# Exploring nanobody substitutions against a PqqD family protein

The target is a PqqD family protein from Bacillota.

Target sequence: MIKKKGTFVLRQLMEDFILIPCGKTAETVNQVLTLSETAAFIYERAESAKTAEQLVRLVSREYQVDEEDVREDVEEILETLKTAGILEETEEKA

Starting nanobody, numbered sequentially like the target: QVQLVETGGGLVQPGGSLRLSCTASGFTISGQIMTWYRQAPGKQRELVAVILDEGGNANYTDSVRGRFTISRDNTKNMVYLQMNSLKPEDTAVYYCNVFGNKSWGQGTQVTVSS

Folding the sequences together gives this model.
Amino acid sequence: MIKKKGTFVLRQLMEDFILIPCGKTAETVNQVLTLSETAAFIYERAESAKTAEQLVRLVSREYQVDEEDVREDVEEILETLKTAGILEETEEKA
Amino acid sequence: QVQLVETGGGLVQPGGSLRLSCTASGFTISGQIMTWYRQAPGKQRELVAVILDEGGNANYTDSVRGRFTISRDNTKNMVYLQMNSLKPEDTAVYYCNVFGNKSWGQGTQVTVSS
Repeated sequence: MIKKKGTFVLRQLMEDFILIPCGKTAETVNQVLTLSETAAFIYERAESAKTAEQLVRLVSREYQVDEEDVREDVEEILETLKTAGILEETEEKA
Repeated sequence: QVQLVETGGGLVQPGGSLRLSCTASGFTISGQIMTWYRQAPGKQRELVAVILDEGGNANYTDSVRGRFTISRDNTKNMVYLQMNSLKPEDTAVYYCNVFGNKSWGQGTQVTVSS
């Protein structure tokens, strides 16, 4: 199960997508962070999708590209965001 | 046009150290999530380290945690990877990148050999 970590507000500023740290997160992250369009799409849907496989499906449908062609990109984006502490994977419950 | 040039690789004995440098051009690294990846022969490219911004919020994959340190110098537009206690399994081409960029530089070869 995938959850958002910390408190960020996602905004589009012109052609860029940015994460703005808020609340306690702003005490340790003191600048806005830039996301690609695909990374922003994934970030917004990560909690509702709950799994990497569902996110692969959602990206595939949104951009009309085969799941096999986007799987690596989705997995790399998720791995980077999890390692950065922006997303986390928690144990799922039944 | 985003360009990232990796330097500092070489041949080193197990237990040794190397410091990799990444020079970025065509953009400023300020506000960008910066990464190091590596790719060993016959394996997929794997994430090594991530640094969020100038505050030093960095994290690592388990295989390198405690041995590698990612850092940055925004005034020079550079990212670094200090690699200590090197092991033969760290042998790879190392790549620096900015999150969201799909193009890769040439990388720098690190070879750890007894």

All structures and outcomes described here are computed, and none has been measured in the lab.

## 1. Glutamate 54 to aspartate

Changing the nanobody's glutamate 54 to aspartate sends computed binding sharply down from the starting design, our baseline. Glu54, in the CDR2 loop, only grazes the target's Gln31. Aspartate keeps the charge on a shorter side chain, yet the mutant cannot be placed reliably on the target. So faint a contact hardly explains the loss.

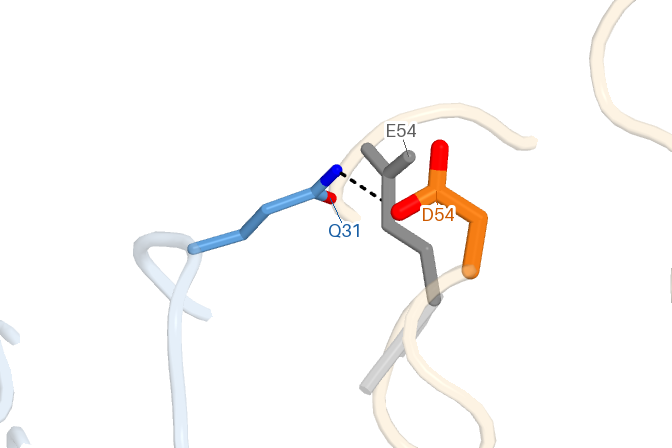
Glutamate 54 to aspartate beside target Gln31, with the old side chain gray, the new one orange and target residues blue. Dashes in these pictures mark polar contacts in a single prediction; a bond that most other predictions lack is treated as absent in the text.

## 2. Glutamate 54 to asparagine

With glutamate 54 changed to asparagine, computed binding also goes down steeply. The light touch on target Gln31 gives way to an uncertain binding position. Charged and neutral replacements both fare poorly, so their shorter reach may be what matters.

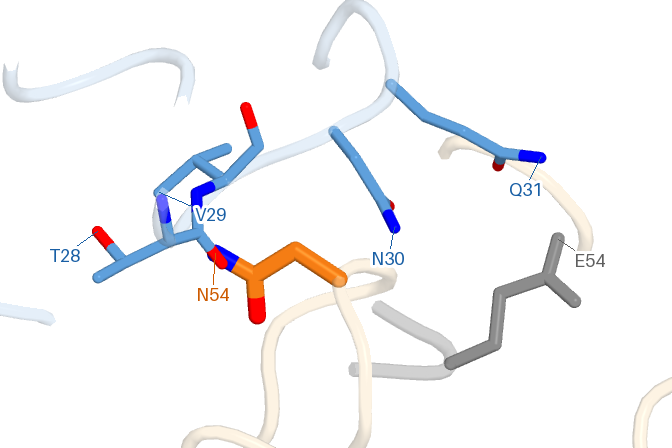
Glutamate 54 to asparagine, laid onto the baseline's pose near target Thr28, Val29, Asn30 and Gln31.

## 3. Asparagine 57 to leucine

Substituting asparagine 57 to leucine brings a large drop in computed binding. In the baseline, this CDR2 residue hydrogen-bonds to the backbone of target Thr28. Leucine is similar in size but has no polar group to offer, which may be why the mutant finds no dependable pose.

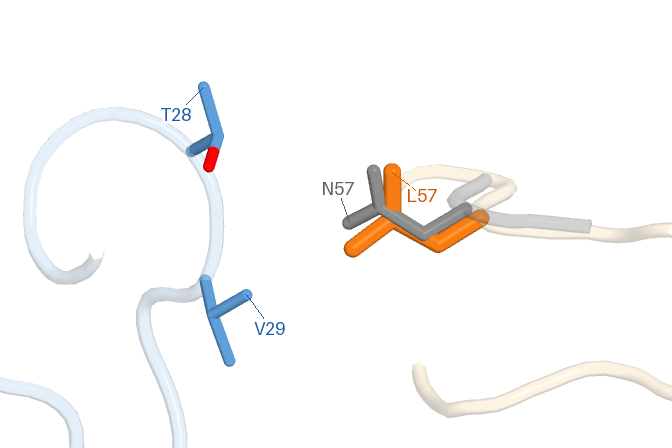
Asparagine 57 to leucine, with target Thr28 and Val29.

## 4. Asparagine 57 to serine

Computed binding goes down for asparagine 57 to serine, though less than with leucine. Serine still makes a hydrogen bond to the target's Thr28 backbone. That bond may help hold the pose, with asparagine's longer amide perhaps offering better geometry than a short hydroxyl.

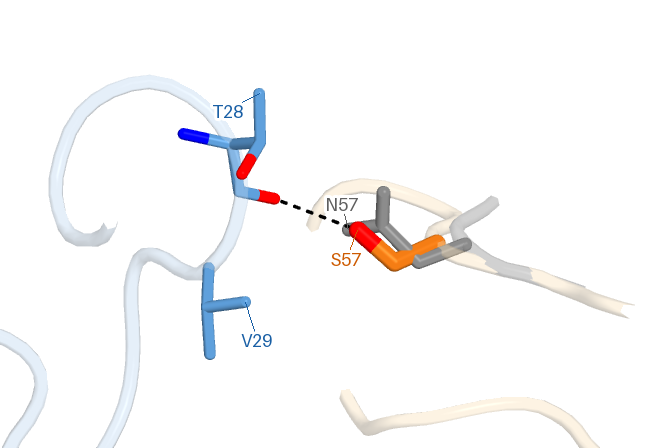
Asparagine 57 to serine, with target Thr28 and Val29.

## 5. Asparagine 59 to tyrosine

The next mutant takes asparagine 59 to tyrosine, and computed binding goes far down. Asn59, in CDR2, rests against Thr83 on a target helix and hydrogen-bonds to its backbone. With tyrosine the complex becomes uncertain, plausibly because a bulky ring cannot reproduce that close polar fit.

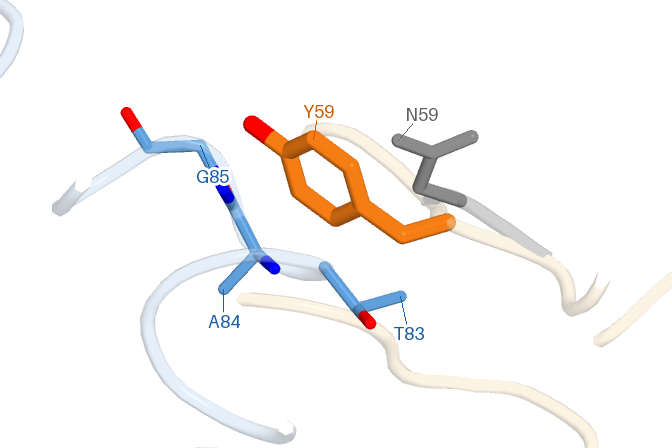
Asparagine 59 to tyrosine, overlaid on the baseline's pose by target Thr83, Ala84 and Gly85.

## 6. Glutamine 32 to histidine

Changing glutamine 32 to histidine in CDR1 makes computed binding go up. Glutamine only brushes Thr34 on a target strand, whereas histidine settles against it, probably helped by its flat, rigid ring. The nanobody's Leu52 also gains a backbone hydrogen bond to target Gln31. This mutant becomes the baseline.

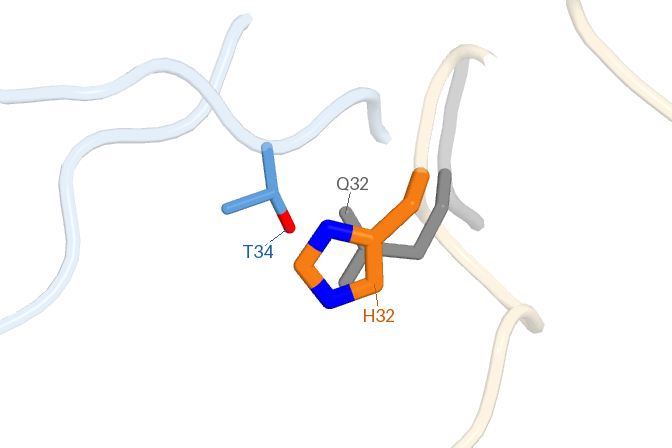
Glutamine 32 to histidine, with target Thr34.

## 7. Glutamate 54 to serine

For glutamate 54 to serine, computed binding goes down. Glu54 has no lasting target contact in this baseline, while serine skims the target's Asn30 and Gln31. These contacts do not explain why every shorter replacement loses ground; an effect on CDR2's shape is one possibility.

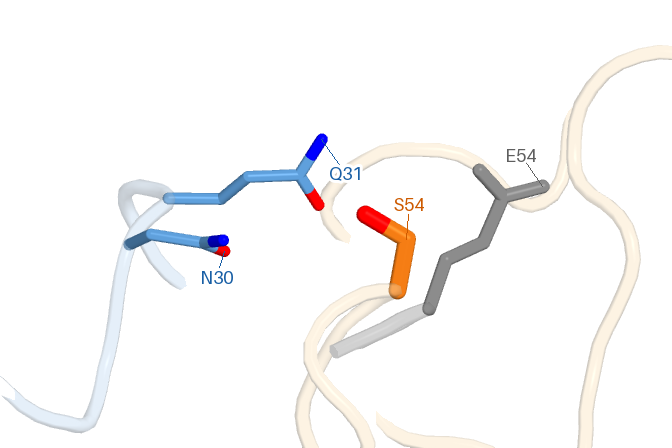
Glutamate 54 to serine, near target Asn30 and Gln31.

## 8. Aspartate 53 to tyrosine

Taking aspartate 53 to tyrosine lowers computed binding. Asp53, in CDR2, leans on target Gln31, and tyrosine extends that contact to Val29 and Leu33. However, the nanobody loses Leu52's backbone hydrogen bond to Gln31 and Asn57's bond to Thr28. The ring seems to gain its extra surface by displacing its neighbors.

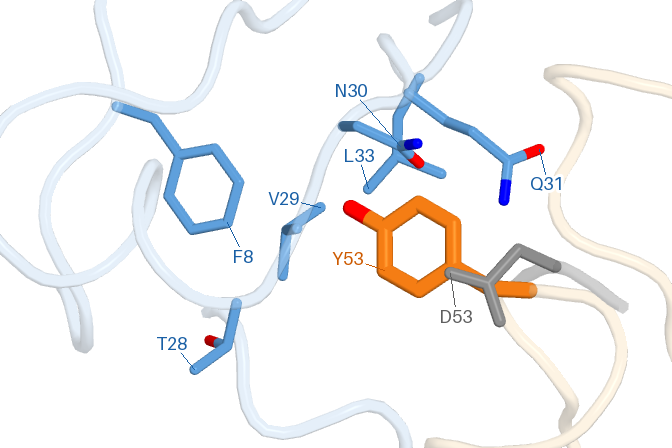
Aspartate 53 to tyrosine, with target residues including Thr28, Val29, Gln31 and Leu33.

## 9. Isoleucine 33 to lysine

Computed binding goes down heavily with isoleucine 33 to lysine. The nanobody's Ile33, in CDR1, lightly touches the target's Leu33, Thr80 and Ile86. Lysine leaves the pose unresolved, perhaps because these largely nonpolar surroundings suit neither its shape nor its charge.

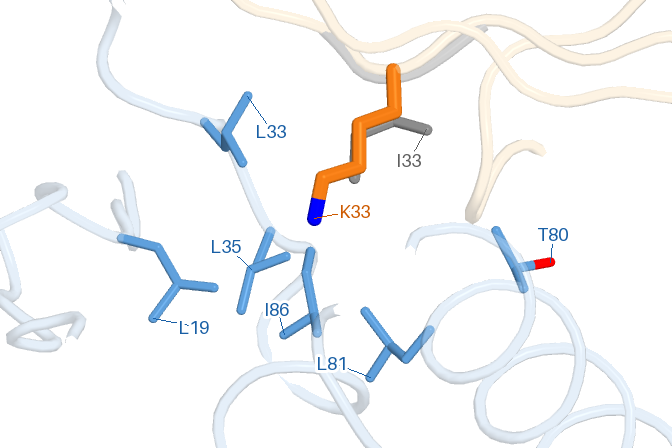
Isoleucine 33 to lysine, laid onto the baseline's pose among target residues including Leu33, Thr80 and Ile86.

## 10. Leucine 52 to phenylalanine

Swapping leucine 52 to phenylalanine costs a great deal of computed binding. In CDR2, Leu52 sits against target Leu33 while its backbone bonds to Gln31. Phenylalanine is also hydrophobic, but the mutant has no trustworthy placement, suggesting too little room for a ring.

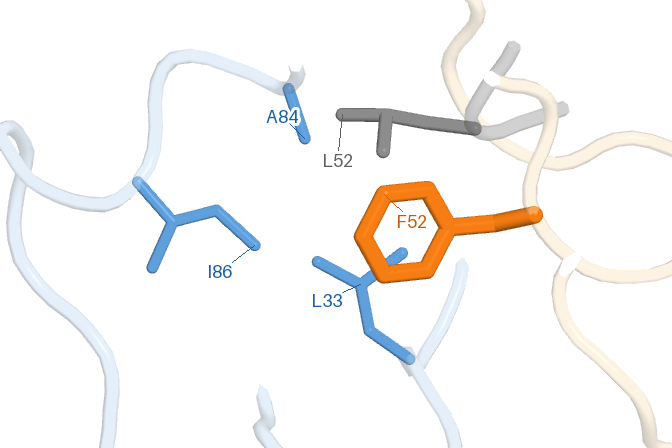
Leucine 52 to phenylalanine, with target Leu33, Ala84 and Ile86.

## 11. Isoleucine 33 to valine

With isoleucine 33 to valine, computed binding falls a long way. Valine is just one carbon smaller, yet the light contacts with target Leu33, Thr80 and Ile86 give way to an unsettled pose. Alongside the lysine result, this suggests that isoleucine's exact shape matters, either at the interface or in supporting the nanobody's loops.

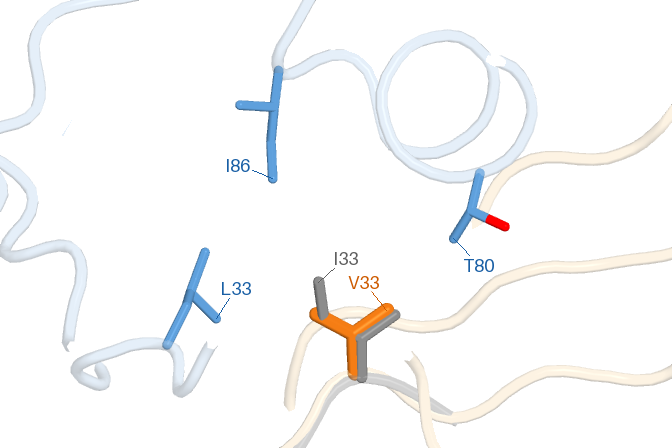
Isoleucine 33 to valine, with target Leu33, Thr80 and Ile86.

## 12. Glycine 31 to arginine

Glycine 31 to arginine leaves computed binding essentially unchanged. This CDR1 position hydrogen-bonds through its backbone to target Thr34, including a backbone-to-backbone link. Arginine keeps that bonding and adds contact with target Val32, but brings no clear benefit, so the baseline keeps glycine.

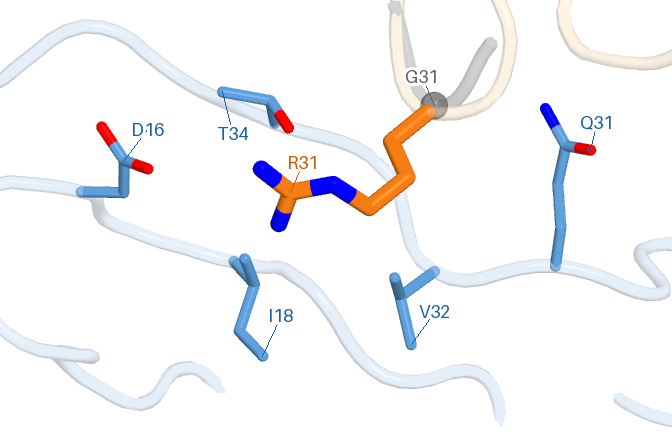
Glycine 31 to arginine, with target residues including Asp16, Val32 and Thr34.

## 13. Asparagine 57 to glycine

Changing asparagine 57 to glycine drives computed binding far down. No side chain remains to bond with the target's Thr28 backbone, and the pose becomes unreliable. Both replacements lacking a polar side chain do worse than serine, supporting the idea that this bond anchors CDR2.

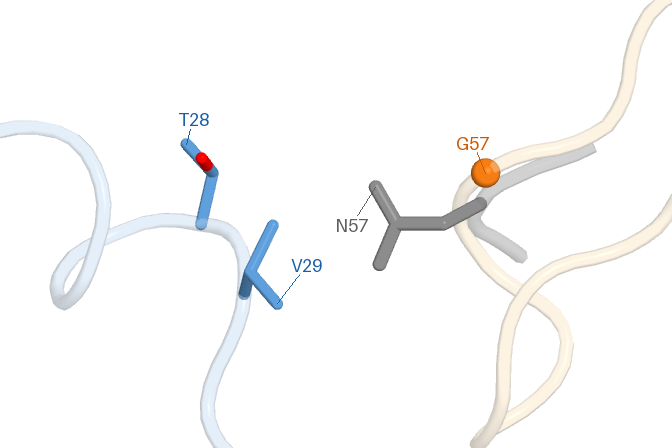
Asparagine 57 to glycine, with target Thr28 and Val29.

## 14. Glycine 31 to methionine

Computed binding goes up when we change glycine 31 to methionine. Like arginine, methionine preserves the backbone bonds to target Thr34 and adds contact with Val32. The contacts alone do not separate them, but an uncharged, greasy side chain may suit valine better. Met31 joins His32 in the baseline.

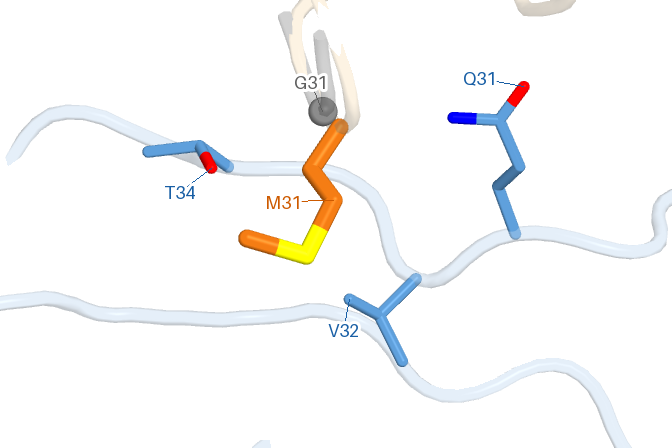
Glycine 31 to methionine, with target Gln31, Val32 and Thr34.

## 15. Isoleucine 33 to lysine

Tried on the baseline carrying Met31, isoleucine 33 to lysine again takes computed binding sharply down. Isoleucine still grazes target Leu33, Thr80 and Ile86, and lysine again yields no convincing pose. The nearby methionine does not appear to make this position more forgiving.

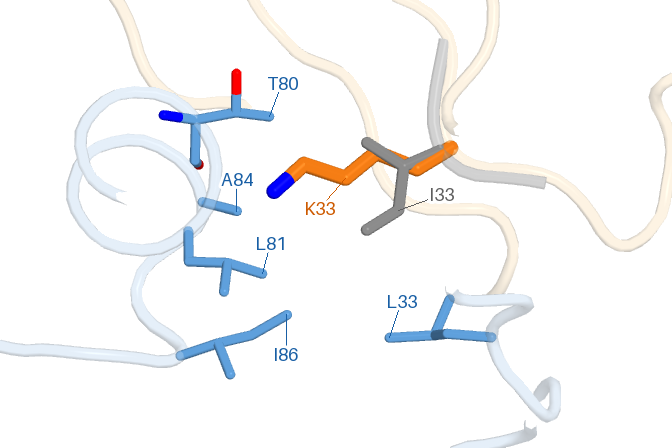
Isoleucine 33 to lysine, overlaid on the baseline's pose with target residues including Leu33, Thr80 and Ile86.

## 16. Phenylalanine 99 to valine

For phenylalanine 99 to valine in CDR3, computed binding goes down. Phe99 nestles among the target's Leu35, Ala39, Ile77, Thr80 and Leu81, while valine reaches only Thr80. Elsewhere, the nanobody's Arg45 gains a salt bridge to target Glu76 and its Lys102 presses against Asp73, but Met31 loses a backbone hydrogen bond to Thr34. The new contacts apparently cannot make up for the emptied hydrophobic pocket and the lost bond.

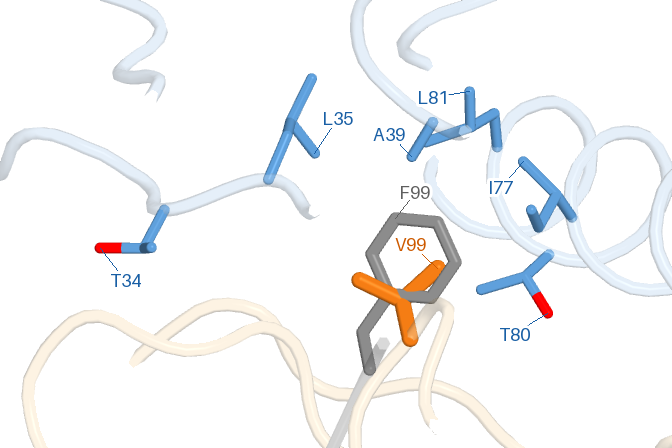
Phenylalanine 99 to valine, with target Thr34, Leu35, Ala39, Ile77, Thr80 and Leu81.

## The best design and what this target favors

The best design carries glutamine 32 to histidine and glycine 31 to methionine. Its computed binding is far above that of the starting nanobody, and its interface is predicted with confidence.

Final sequence: QVQLVETGGGLVQPGGSLRLSCTASGFTISMHIMTWYRQAPGKQRELVAVILDEGGNANYTDSVRGRFTISRDNTKNMVYLQMNSLKPEDTAVYYCNVFGNKSWGQGTQVTVSS

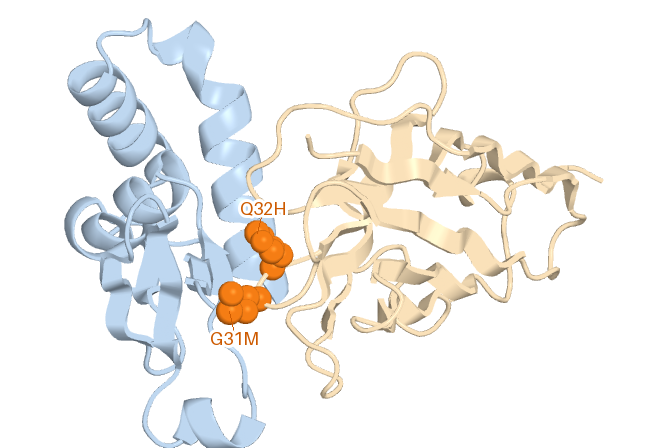
The whole final complex, with the target pale blue, the nanobody pale orange and the changed side chains, Met31 and His32, as orange spheres.

The predictions favor a large hydrophobic side chain at nanobody position 99, where phenylalanine fills the space between the target's Leu35 strand and its helices. In CDR1, they favor keeping the backbone bonds to target Thr34, with methionine at 31 against Val32 and histidine at 32 against Thr34.

In CDR2, they prefer compact polar side chains: asparagine at 57 and 59 for the target backbone at Thr28 and Thr83, and aspartate at 53 beside Gln31. Leucine at 52 suits target Leu33.

Other nanobody contacts persist but are never tested by substitution. Tyr37 hydrogen-bonds to target Thr80, Leu47 lies against Glu79 and Thr83, Val50 meets Thr83 and Ala84, and Lys102 forms a salt bridge with Asp73.

The predictions argue against aromatic rings at nanobody positions 52, 53 and 59, against removing the polar group at 57, and against shrinking 99. They also favor leaving Ile33 and Glu54 alone: both make little direct contact, yet every replacement tried lowers computed binding.